A nanobody loop against a bacterial GAF domain

A glutamate on a helix, flanked by small alanines, lay at the center of the site studied here. The target was a bacterial GAF domain-containing protein, and the binder was a 124-residue nanobody. Every structure and outcome below came from a structural model, so the effects are plausible predictions that no experiment has checked.

Target sequence: MTDFDDALQRLQALIQTGDVRGALAVLNARTGHRFTALYRFDDDVLRNVWFFDREQPEREAVEAMPVRASYCVFVRDRRATFRVDDADTDDRVADHPKRDQIRAYCGVPLLDDAGRMFGTVCHFDYRPLRISDENIALMEALAPLLQRYSANAGECEVDDAALALGEAACTSGPSANRPPLSAP

Starting nanobody sequence: QVQLVESGGGLVQAGGSLKVSCAASGRTYNIYAMAWFRQAPGKEREFVSGIRRDGSTDYADSVKGRFTISRDNTKNTVSLQMDSLKPEDTAVYYCAAQDRSIAVLKYSALWDYWGQGTQVTVSS

The two are predicted to dock like this:
């Protein structure tokens, strides 16, 4: 049993018990990145479902933003893992509004059973950082399982107000203590 | 779903060449990537080579320059041309496929579809 297999088994167990944020914290601890997050696409709005900040662990969510204002736009448009070790030297993000703030990023697509991309899971930081192939592979191996526990966020679309509707998905997890911003 | 059948294995002398092939059937239109793994007796299954839909390829260091992977998208077949074979290449060779994007091909946990394997034996 390799270290990869052990880590994957631990992460799978956390997710299967509904502790997705705990799984993100375990993934985060394996990297140098400050942030690990799971986002859902709601048309052109990126909504946070799960969030982990190693420097502020009590912070459980972030506000919605335009997809194009995040590097998750590249995961969506490519339908593939997108990694940036240093935004200053990556021409693909040279004109992106987050270039001067988010220096490192690695995002993995989340697909539903029909093959439609509904979100991302990602690591990112204000500093340039590399991510190992092993840690990318862990996110990619977990993506199908994260779909099952994150796909219920569609039931959180009880209105169109772009109100971080991930709160309804968040309300089924550790973020459940936040009231929904709107309900049908 | 996707079924994979390997063929072309056999016995070959060291320094020789052999080609193994893998035919995919079923819902093959979604296949993003295909790969070869191998497993020698008493060893863990290890990555050999992979090829993505766009034609990009990866190779394990131990086979670079000796093995060539190719894919025929119209027949959903992947082949591995193995030249300059060594006794340590002796293994069961398994075909694998994945119908979603994966950036890192070498981890067997990322592959959902597997063939039954074909034996390659390299005699000294």
């Amino acid at each position: 049993m390799t270290d990869f297999d052990d880590a994957l088994q631990r992460l799978q167990a956390l997710i299967q018990t509904g502790d997705v944020r705990g799984a993100l914290a375990v993934l985060n601890a394996r990297t140098g990145h400050r942030f690990t997050a799971l986002y859902r696409f709601d048309d052109d709005v990126l909504r946070n479902v799960w969030f982990f900040d190693r420097e502020q662990p009590e912070r459980e969510a972030v506000e919605a933003m335009p997809v194009r204002a995040s590097y998750c736009v590249f995961v969506r448009d490519r339908r593939a893992t997108f990694r940036v070790d240093d935004a200053d030297t990556d021409d693909r993000v040279a004109d992106h509004p987050k270039r001067d703030q988010i220096r490192a990023y690695c995002g993995v697509p989340l697909l539903d059973d029909a093959g439609r991309m509904f979100g991302t899971v990602c690591h990112f930081d204000y500093r340039p950082l590399r991510i190992s192939d092993e840690n990318i592979a862990l996110m990619e191996a977990l993506a199908p399982l994260l779909q099952r526990y994150s796909a219920n966020a569609g039931e959180c679309e009880v209105d169109d107000a772009a109100l971080a509707l991930g709160e309804a998905a968040c309300t089924s997890g550790p973020s459940a203590n936040r009231p929904p911003l709107s309900a049908p | 779903q996707v079924q994979l059948v390997e063929s072309g294995g056999g016995l070959v002398q060291a320094g020789g060449s052999l080609k193994v092939s893998c035919a995919a059937s079923g819902r093959t239109y979604n296949i993003y990537a295909m790969a070869w793994f191998r497993q020698a007796p008493g060893k863990e299954r290890e990555f050999v080579s992979g090829i993505r839909r766009d034609g990009s390829t990866d190779y394990a260091d131990s086979v670079k320059g000796r093995f060539t992977i190719s894919r025929d998208n119209t027949k959903n077949t992947v082949s591995l041309q193995m030249d300059s074979l060594k006794p340590e290449d002796t293994a069961v060779y398994y075909c694998a496929a994945q119908d979603r994007s994966i950036a890192v091909l070498k981890y067997s946990a990322l592959w959902d579809y597997w063939g039954q394997g074909t034996q390659v034996t390299v005699s000294s």

Residues are numbered sequentially along each chain, without an antibody numbering scheme. The central glutamate was the target's Glu140, and the starting nanobody approached it through CDR3, the third of its variable binding loops. The binder's Arg100, Ile102, Ala103 and Leu110 all met Glu140. The binder's Val104 and Tyr107 lay along the preceding helical surface, from the target's Asp133 to Ala137, while its Ser101 faced a target loop at Ala80. Each trial made one substitution in the reference, meaning the best design up to that point, which at first was the starting nanobody.

Trial 1. The substitution L110I was computed to be unfavorable. The binder's Leu110 had rested across the target's Ala137, Glu140 and Ala141, whereas isoleucine reached only Ala141. The two side chains have the same atoms, but isoleucine branches next to the backbone and leucine one carbon farther out. Alanines leave a low patch on a helix, and leucine's forked tip probably covered that patch better. Leu110 was kept.

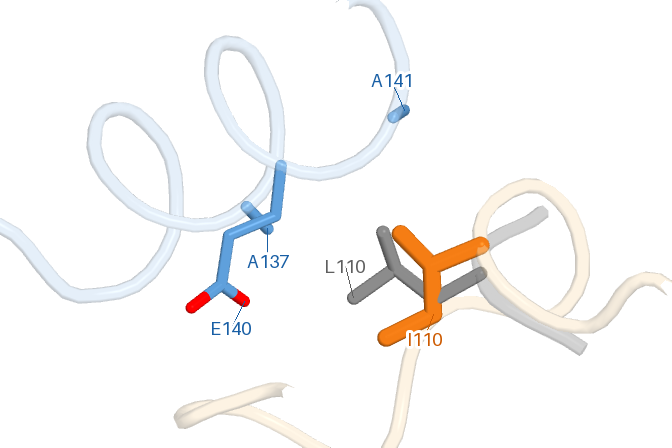
The L110I site with the target's Ala137, Glu140 and Ala141; in the close-ups the old side chain is gray, the new one orange and target residues blue. Each close-up shows one of several predicted models, with close polar atoms joined by dashes; the description keeps to bonds found in a majority of the models.

Trial 2. For V104Y, the computed effect was strongly unfavorable. The binder's Val104 had nestled among the target's Asp133, Ile136 and Ala137, which span about one turn of helix. With tyrosine there, the model could no longer place the nanobody reliably, so no new contacts could be read. A likely explanation is that an aromatic ring needed much more room than valine had occupied. The reference stayed unchanged.

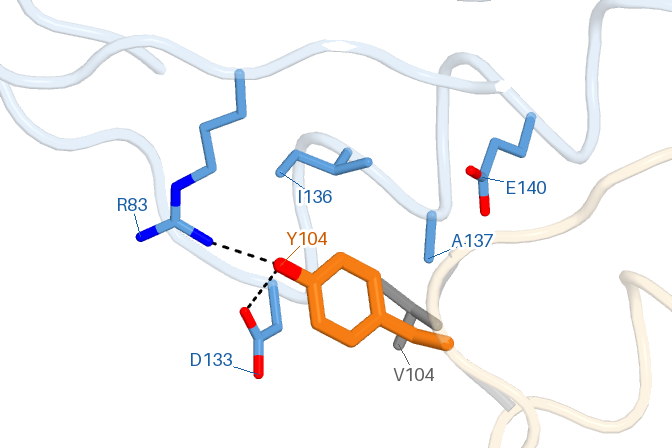
V104Y, shown with the target's Arg83, Asp133, Ile136, Ala137 and Glu140.

Trial 3. V104L was computed to be strongly unfavorable as well. Leucine preserved the hydrophobic character that suited the target's Ile136 and Ala137 and added only one carbon, yet the arrangement of the complex became uncertain. This suggested that hydrophobicity was not enough at the binder's position 104, and that valine's short, branched shape mattered. Valine was retained.

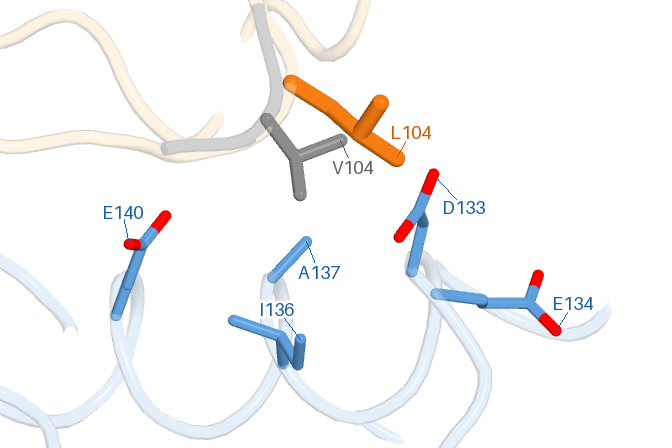
V104L beside the target's Asp133, Glu134, Ile136, Ala137 and Glu140.

Trial 4. Y107W came out as strongly unfavorable in the computation. The binder's Tyr107 had lain against the target's Phe4, Glu134 and Ala137, linking a helix near the start of the chain to the one carrying Glu140. Tryptophan was also aromatic, but it left the model without a dependable binding mode. Its wider double ring may not have fitted between those target residues. Tyr107 stayed.

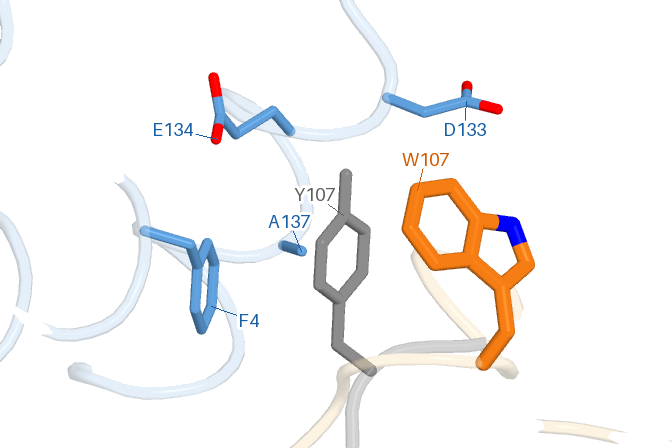
The Y107W variant laid onto the earlier design's pose, with the target's Phe4, Asp133, Glu134 and Ala137.

Trial 5. The substitution V104K was computed to be very unfavorable. A positive charge might seem a good partner for the target's Asp133, which the binder's valine had touched, but the lysine variant could not be positioned with any certainty. Aromatic, aliphatic and charged replacements had now all fared badly here, and all were longer than valine. Limited space was the simplest inference, and Val104 was kept.

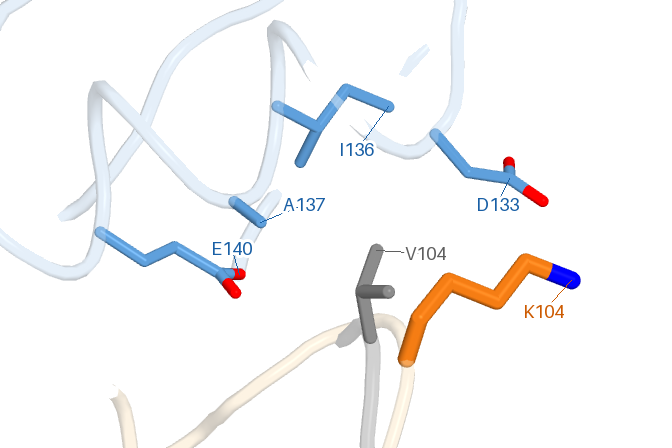
V104K near the target's Asp133, Ile136, Ala137 and Glu140.

Trial 6. With I102P, the computed result was strongly unfavorable. The binder's Ile102 had leaned on the target's Glu140, and with proline the model found no trustworthy placement. Proline restricts the backbone and lacks the amide hydrogen that other residues can donate. It may have distorted the loop just ahead of the binder's Ala103, whose backbone was hydrogen-bonded to Glu140. The substitution was discarded.

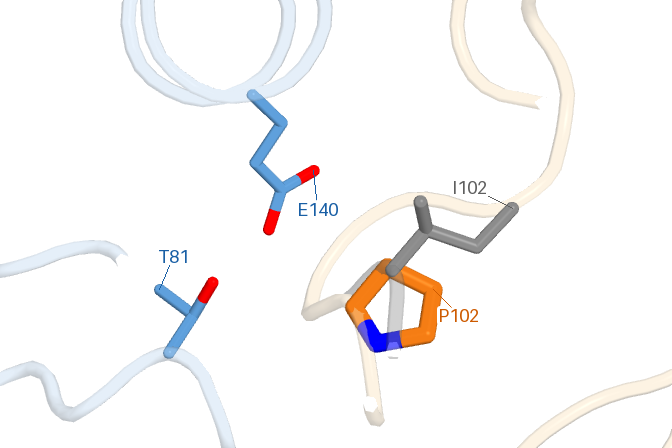
I102P with the target's Thr81 and Glu140.

Trial 7. Y107L was computed to be unfavorable by a wide margin. The binder's tyrosine had offered a flat ring to the target's Phe4 and Ala137 and had also reached Glu134. With leucine, the orientation of the nanobody became unreliable. Since a larger aromatic residue and a smaller aliphatic one had both done poorly, tyrosine's particular shape seemed to matter. It remained in the reference.

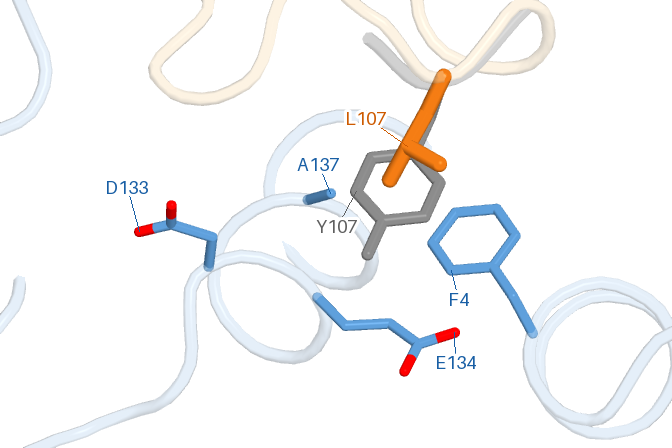
Y107L among the target's Phe4, Asp133, Glu134 and Ala137.

Trial 8. The computed effect of S101E was highly unfavorable. The binder's Ser101 had touched the target's Ala80, and glutamate did the same, so the contacts did not explain the drop. One possibility is that a negative charge was costly so near an acidic stretch of the target, with no partner to compensate for it. Serine was kept.

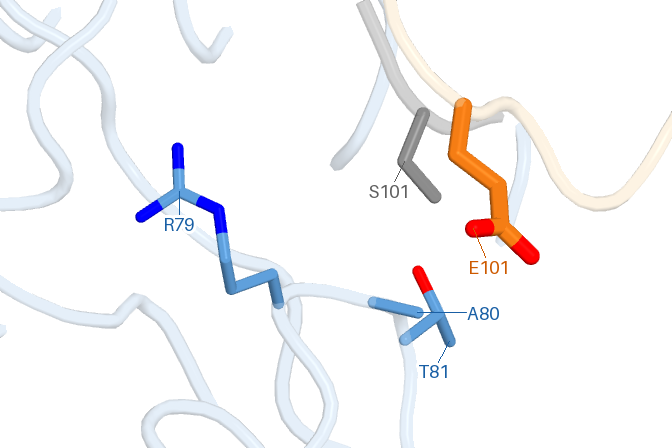
S101E facing the target's Arg79, Ala80 and Thr81.

Trial 9. I102L was computed to be favorable. The binder's residue 102 lay against the target's Glu140 both before and after, so the gain could not be traced to a new partner. Moving the branch away from the backbone may have eased the loop's conformation or improved the fit against the glutamate's nonpolar carbons. The reverse exchange had hurt at position 110, so the two isomers were not interchangeable at either place. The design with Leu102 became the reference.

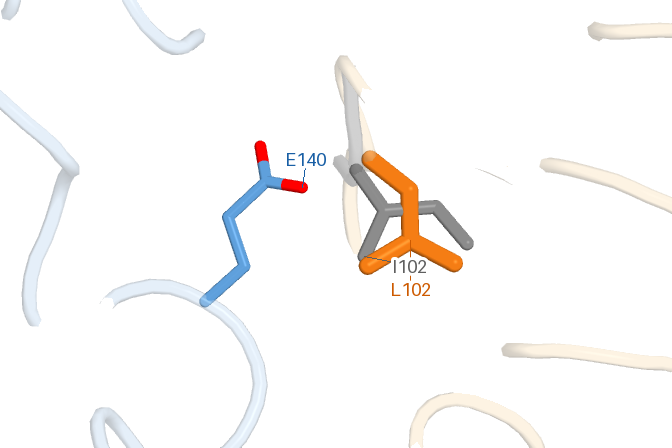
I102L next to the target's Glu140.

Trial 10. A103L was computed to be favorable too. The binder's Ala103 had touched the target's Thr81 and made a backbone hydrogen bond to Glu140. Leucine preserved both and extended to the target's Ile136, apparently filling space between loop and helix that a methyl group had left open. The binder's Ser101 also gained a hydrogen bond to the backbone of Thr81. Position 103 thus accepted added bulk where its neighbor 104 had not, and Leu103 joined Leu102 in the reference.

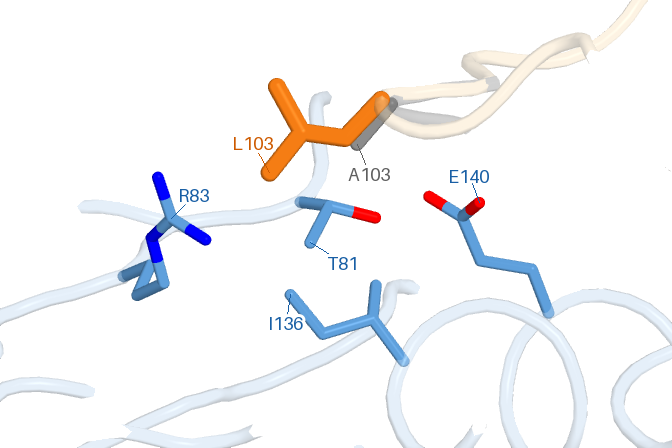
A103L with the target's Thr81, Arg83, Ile136 and Glu140.

Trial 11. For Y107V, the computed outcome was unfavorable. Valine still met the target's Phe4 and Ala137 but no longer reached Glu134, and the binder's Ser101 lost its hydrogen bond to the target's Thr81. The shorter side chain probably covered too little of this surface. The penalty was milder than for tryptophan or leucine, but those had been tried in an earlier reference, so the comparison was not direct. Tyr107 was retained.

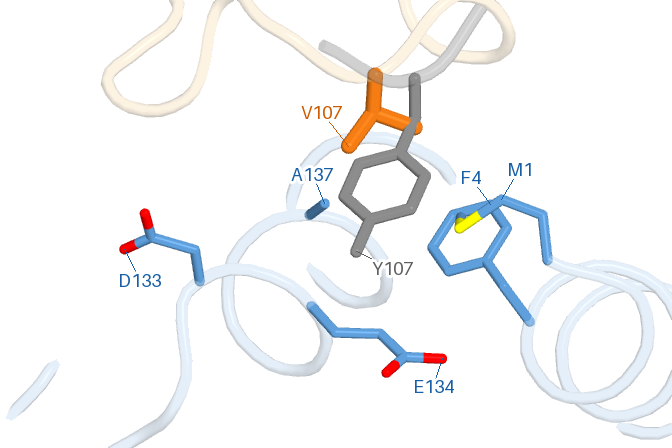
Y107V with the target's Met1, Phe4, Asp133, Glu134 and Ala137.

Trial 12. The substitution S101I was computed to be unfavorable. Isoleucine kept the contact with the target's Ala80 but, having no hydroxyl, could not reproduce serine's hydrogen bond to the backbone of Thr81. Its extra carbons found no new partner, so the binder seemed to have given up a polar interaction for nothing in return. The reference kept Ser101.

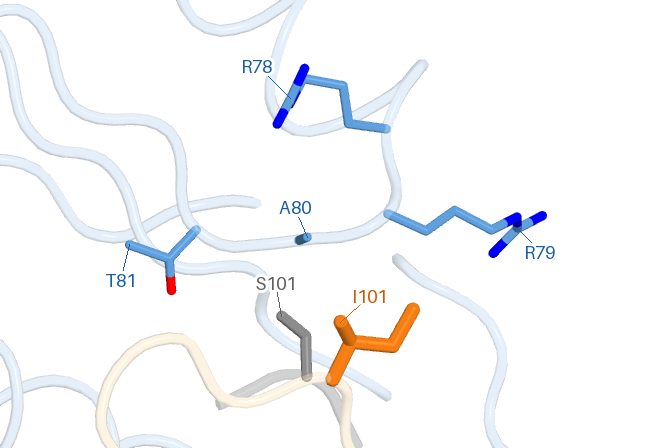
S101I alongside the target's Arg78, Arg79, Ala80 and Thr81.

Trial 13. L102F was unfavorable in the computation. Phenylalanine kept leucine's contact with the target's Glu140 and added Val108, but the nanobody shifted. The binder's Arg100 lost its hydrogen bond to the Glu140 backbone and its contact with Pro144, and instead touched the target's Pro109 and bonded to its backbone. The binder's Tyr32 came against the target's Arg79, while Ser101 lost its bond to Thr81. The ring appeared to fit only by displacing the binder, and the new contacts evidently did not repay the losses. Leu102 stayed.

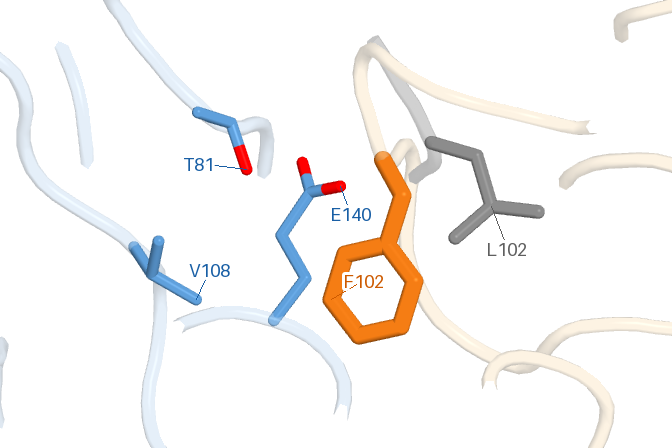
L102F with the target's Thr81, Val108 and Glu140.

Trial 14. The computed effect of S101P was favorable. Proline gave up serine's hydrogen bond to the target's Thr81, but kept Ala80 and added Arg79 in the same loop, along with the strand residues Pro109 and Leu111. The binder's Tyr32, in CDR1, also gained a hydrogen bond to Arg79. The compact ring probably fitted a hollow that the longer glutamate and isoleucine had not, and it may have stiffened the loop in a useful shape. Proline had been harmful one residue along, so its value depended on the exact position. Pro101 entered the reference, alongside Leu102 and Leu103.

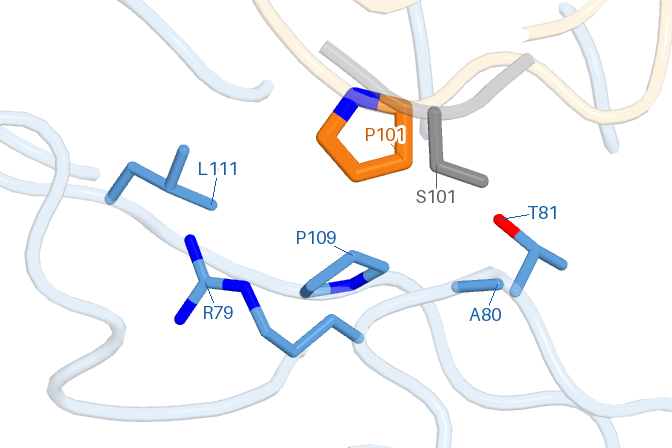
S101P with the target's Arg79, Ala80, Thr81, Pro109 and Leu111.

Trial 15. P101K was computed to be unfavorable. Lysine still touched the target's Arg79 and Ala80 but lost Pro109 and Leu111. The binder's Arg100 picked up a contact with Leu111, while Tyr32 lost its hydrogen bond to Arg79. A long, flexible chain probably could not fill the hollow as the ring had, and its positive charge may have sat poorly beside the target's arginine. Pro101 was kept.

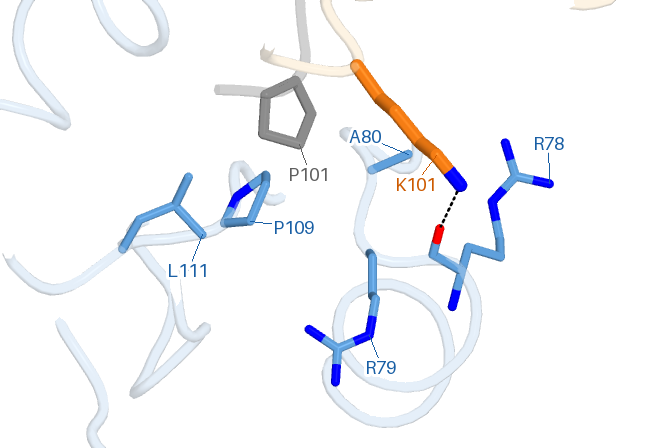
P101K near the target's Arg78, Arg79, Ala80, Pro109 and Leu111.

Trial 16. For R100L, the computed result was strongly unfavorable. The binder's Arg100 had hydrogen-bonded to the backbone of the target's Glu140 and lain against Pro144. A leucine side chain is shorter and cannot donate a hydrogen bond, and the model no longer settled on a credible complex. Arginine's reach and polar tip probably helped anchor this end of the loop, though a single replacement could not separate the two. Arg100 remained.

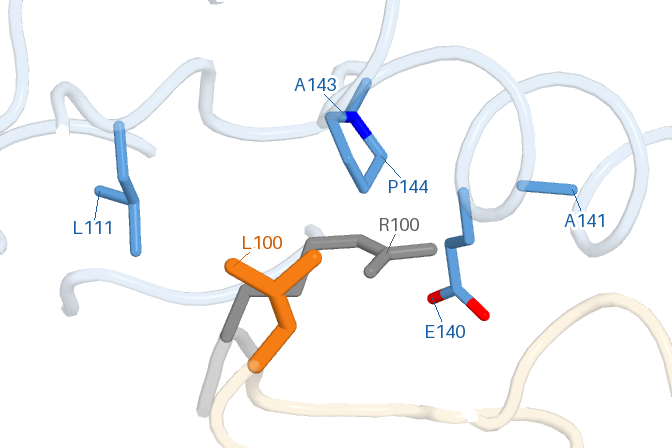
R100L with the target's Leu111, Glu140, Ala141, Ala143 and Pro144.

The best design overall was the one from trial 14, carrying S101P, I102L and A103L. It was computed to be far more favorable than the starting nanobody, and its interface was predicted with confidence. In that model, the backbone of the binder's Val104 also made a hydrogen bond to the target's Glu140.

Final nanobody sequence: QVQLVESGGGLVQAGGSLKVSCAASGRTYNIYAMAWFRQAPGKEREFVSGIRRDGSTDYADSVKGRFTISRDNTKNTVSLQMDSLKPEDTAVYYCAAQDRPLLVLKYSALWDYWGQGTQVTVSS

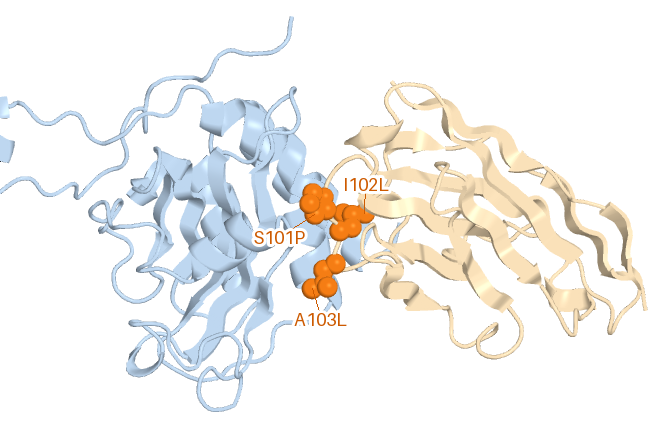
The whole final complex, with the target pale blue, the binder pale orange and the side chains that differ from the start as orange spheres.

The predictions favored a binder whose CDR3 closely surrounded the target's Glu140, with hydrogen bonds from Arg100 to the glutamate's backbone and from the binder's own backbone at positions 103 and 104. Leucine was the preferred side chain at 102, against Glu140; at 103, between Thr81 and Ile136; and at 110, over Ala137 and Ala141. The target's helical surface called for a short valine at 104 and a tyrosine at 107 to span Phe4, Glu134 and Ala137. Where the target's loop met Pro109 and Leu111, the predictions favored a compact proline at 101, with the binder's Tyr32 bonding to Arg79.

The same predictions argued against longer side chains at 104, charged or bulky ones at 101, proline or phenylalanine at 102, and isoleucine at 110. They also disfavored each replacement tried for Arg100 and Tyr107. Across the site, they favored nonpolar side chains sized to the available space and leaving the hydrogen bonds around Glu140 in place.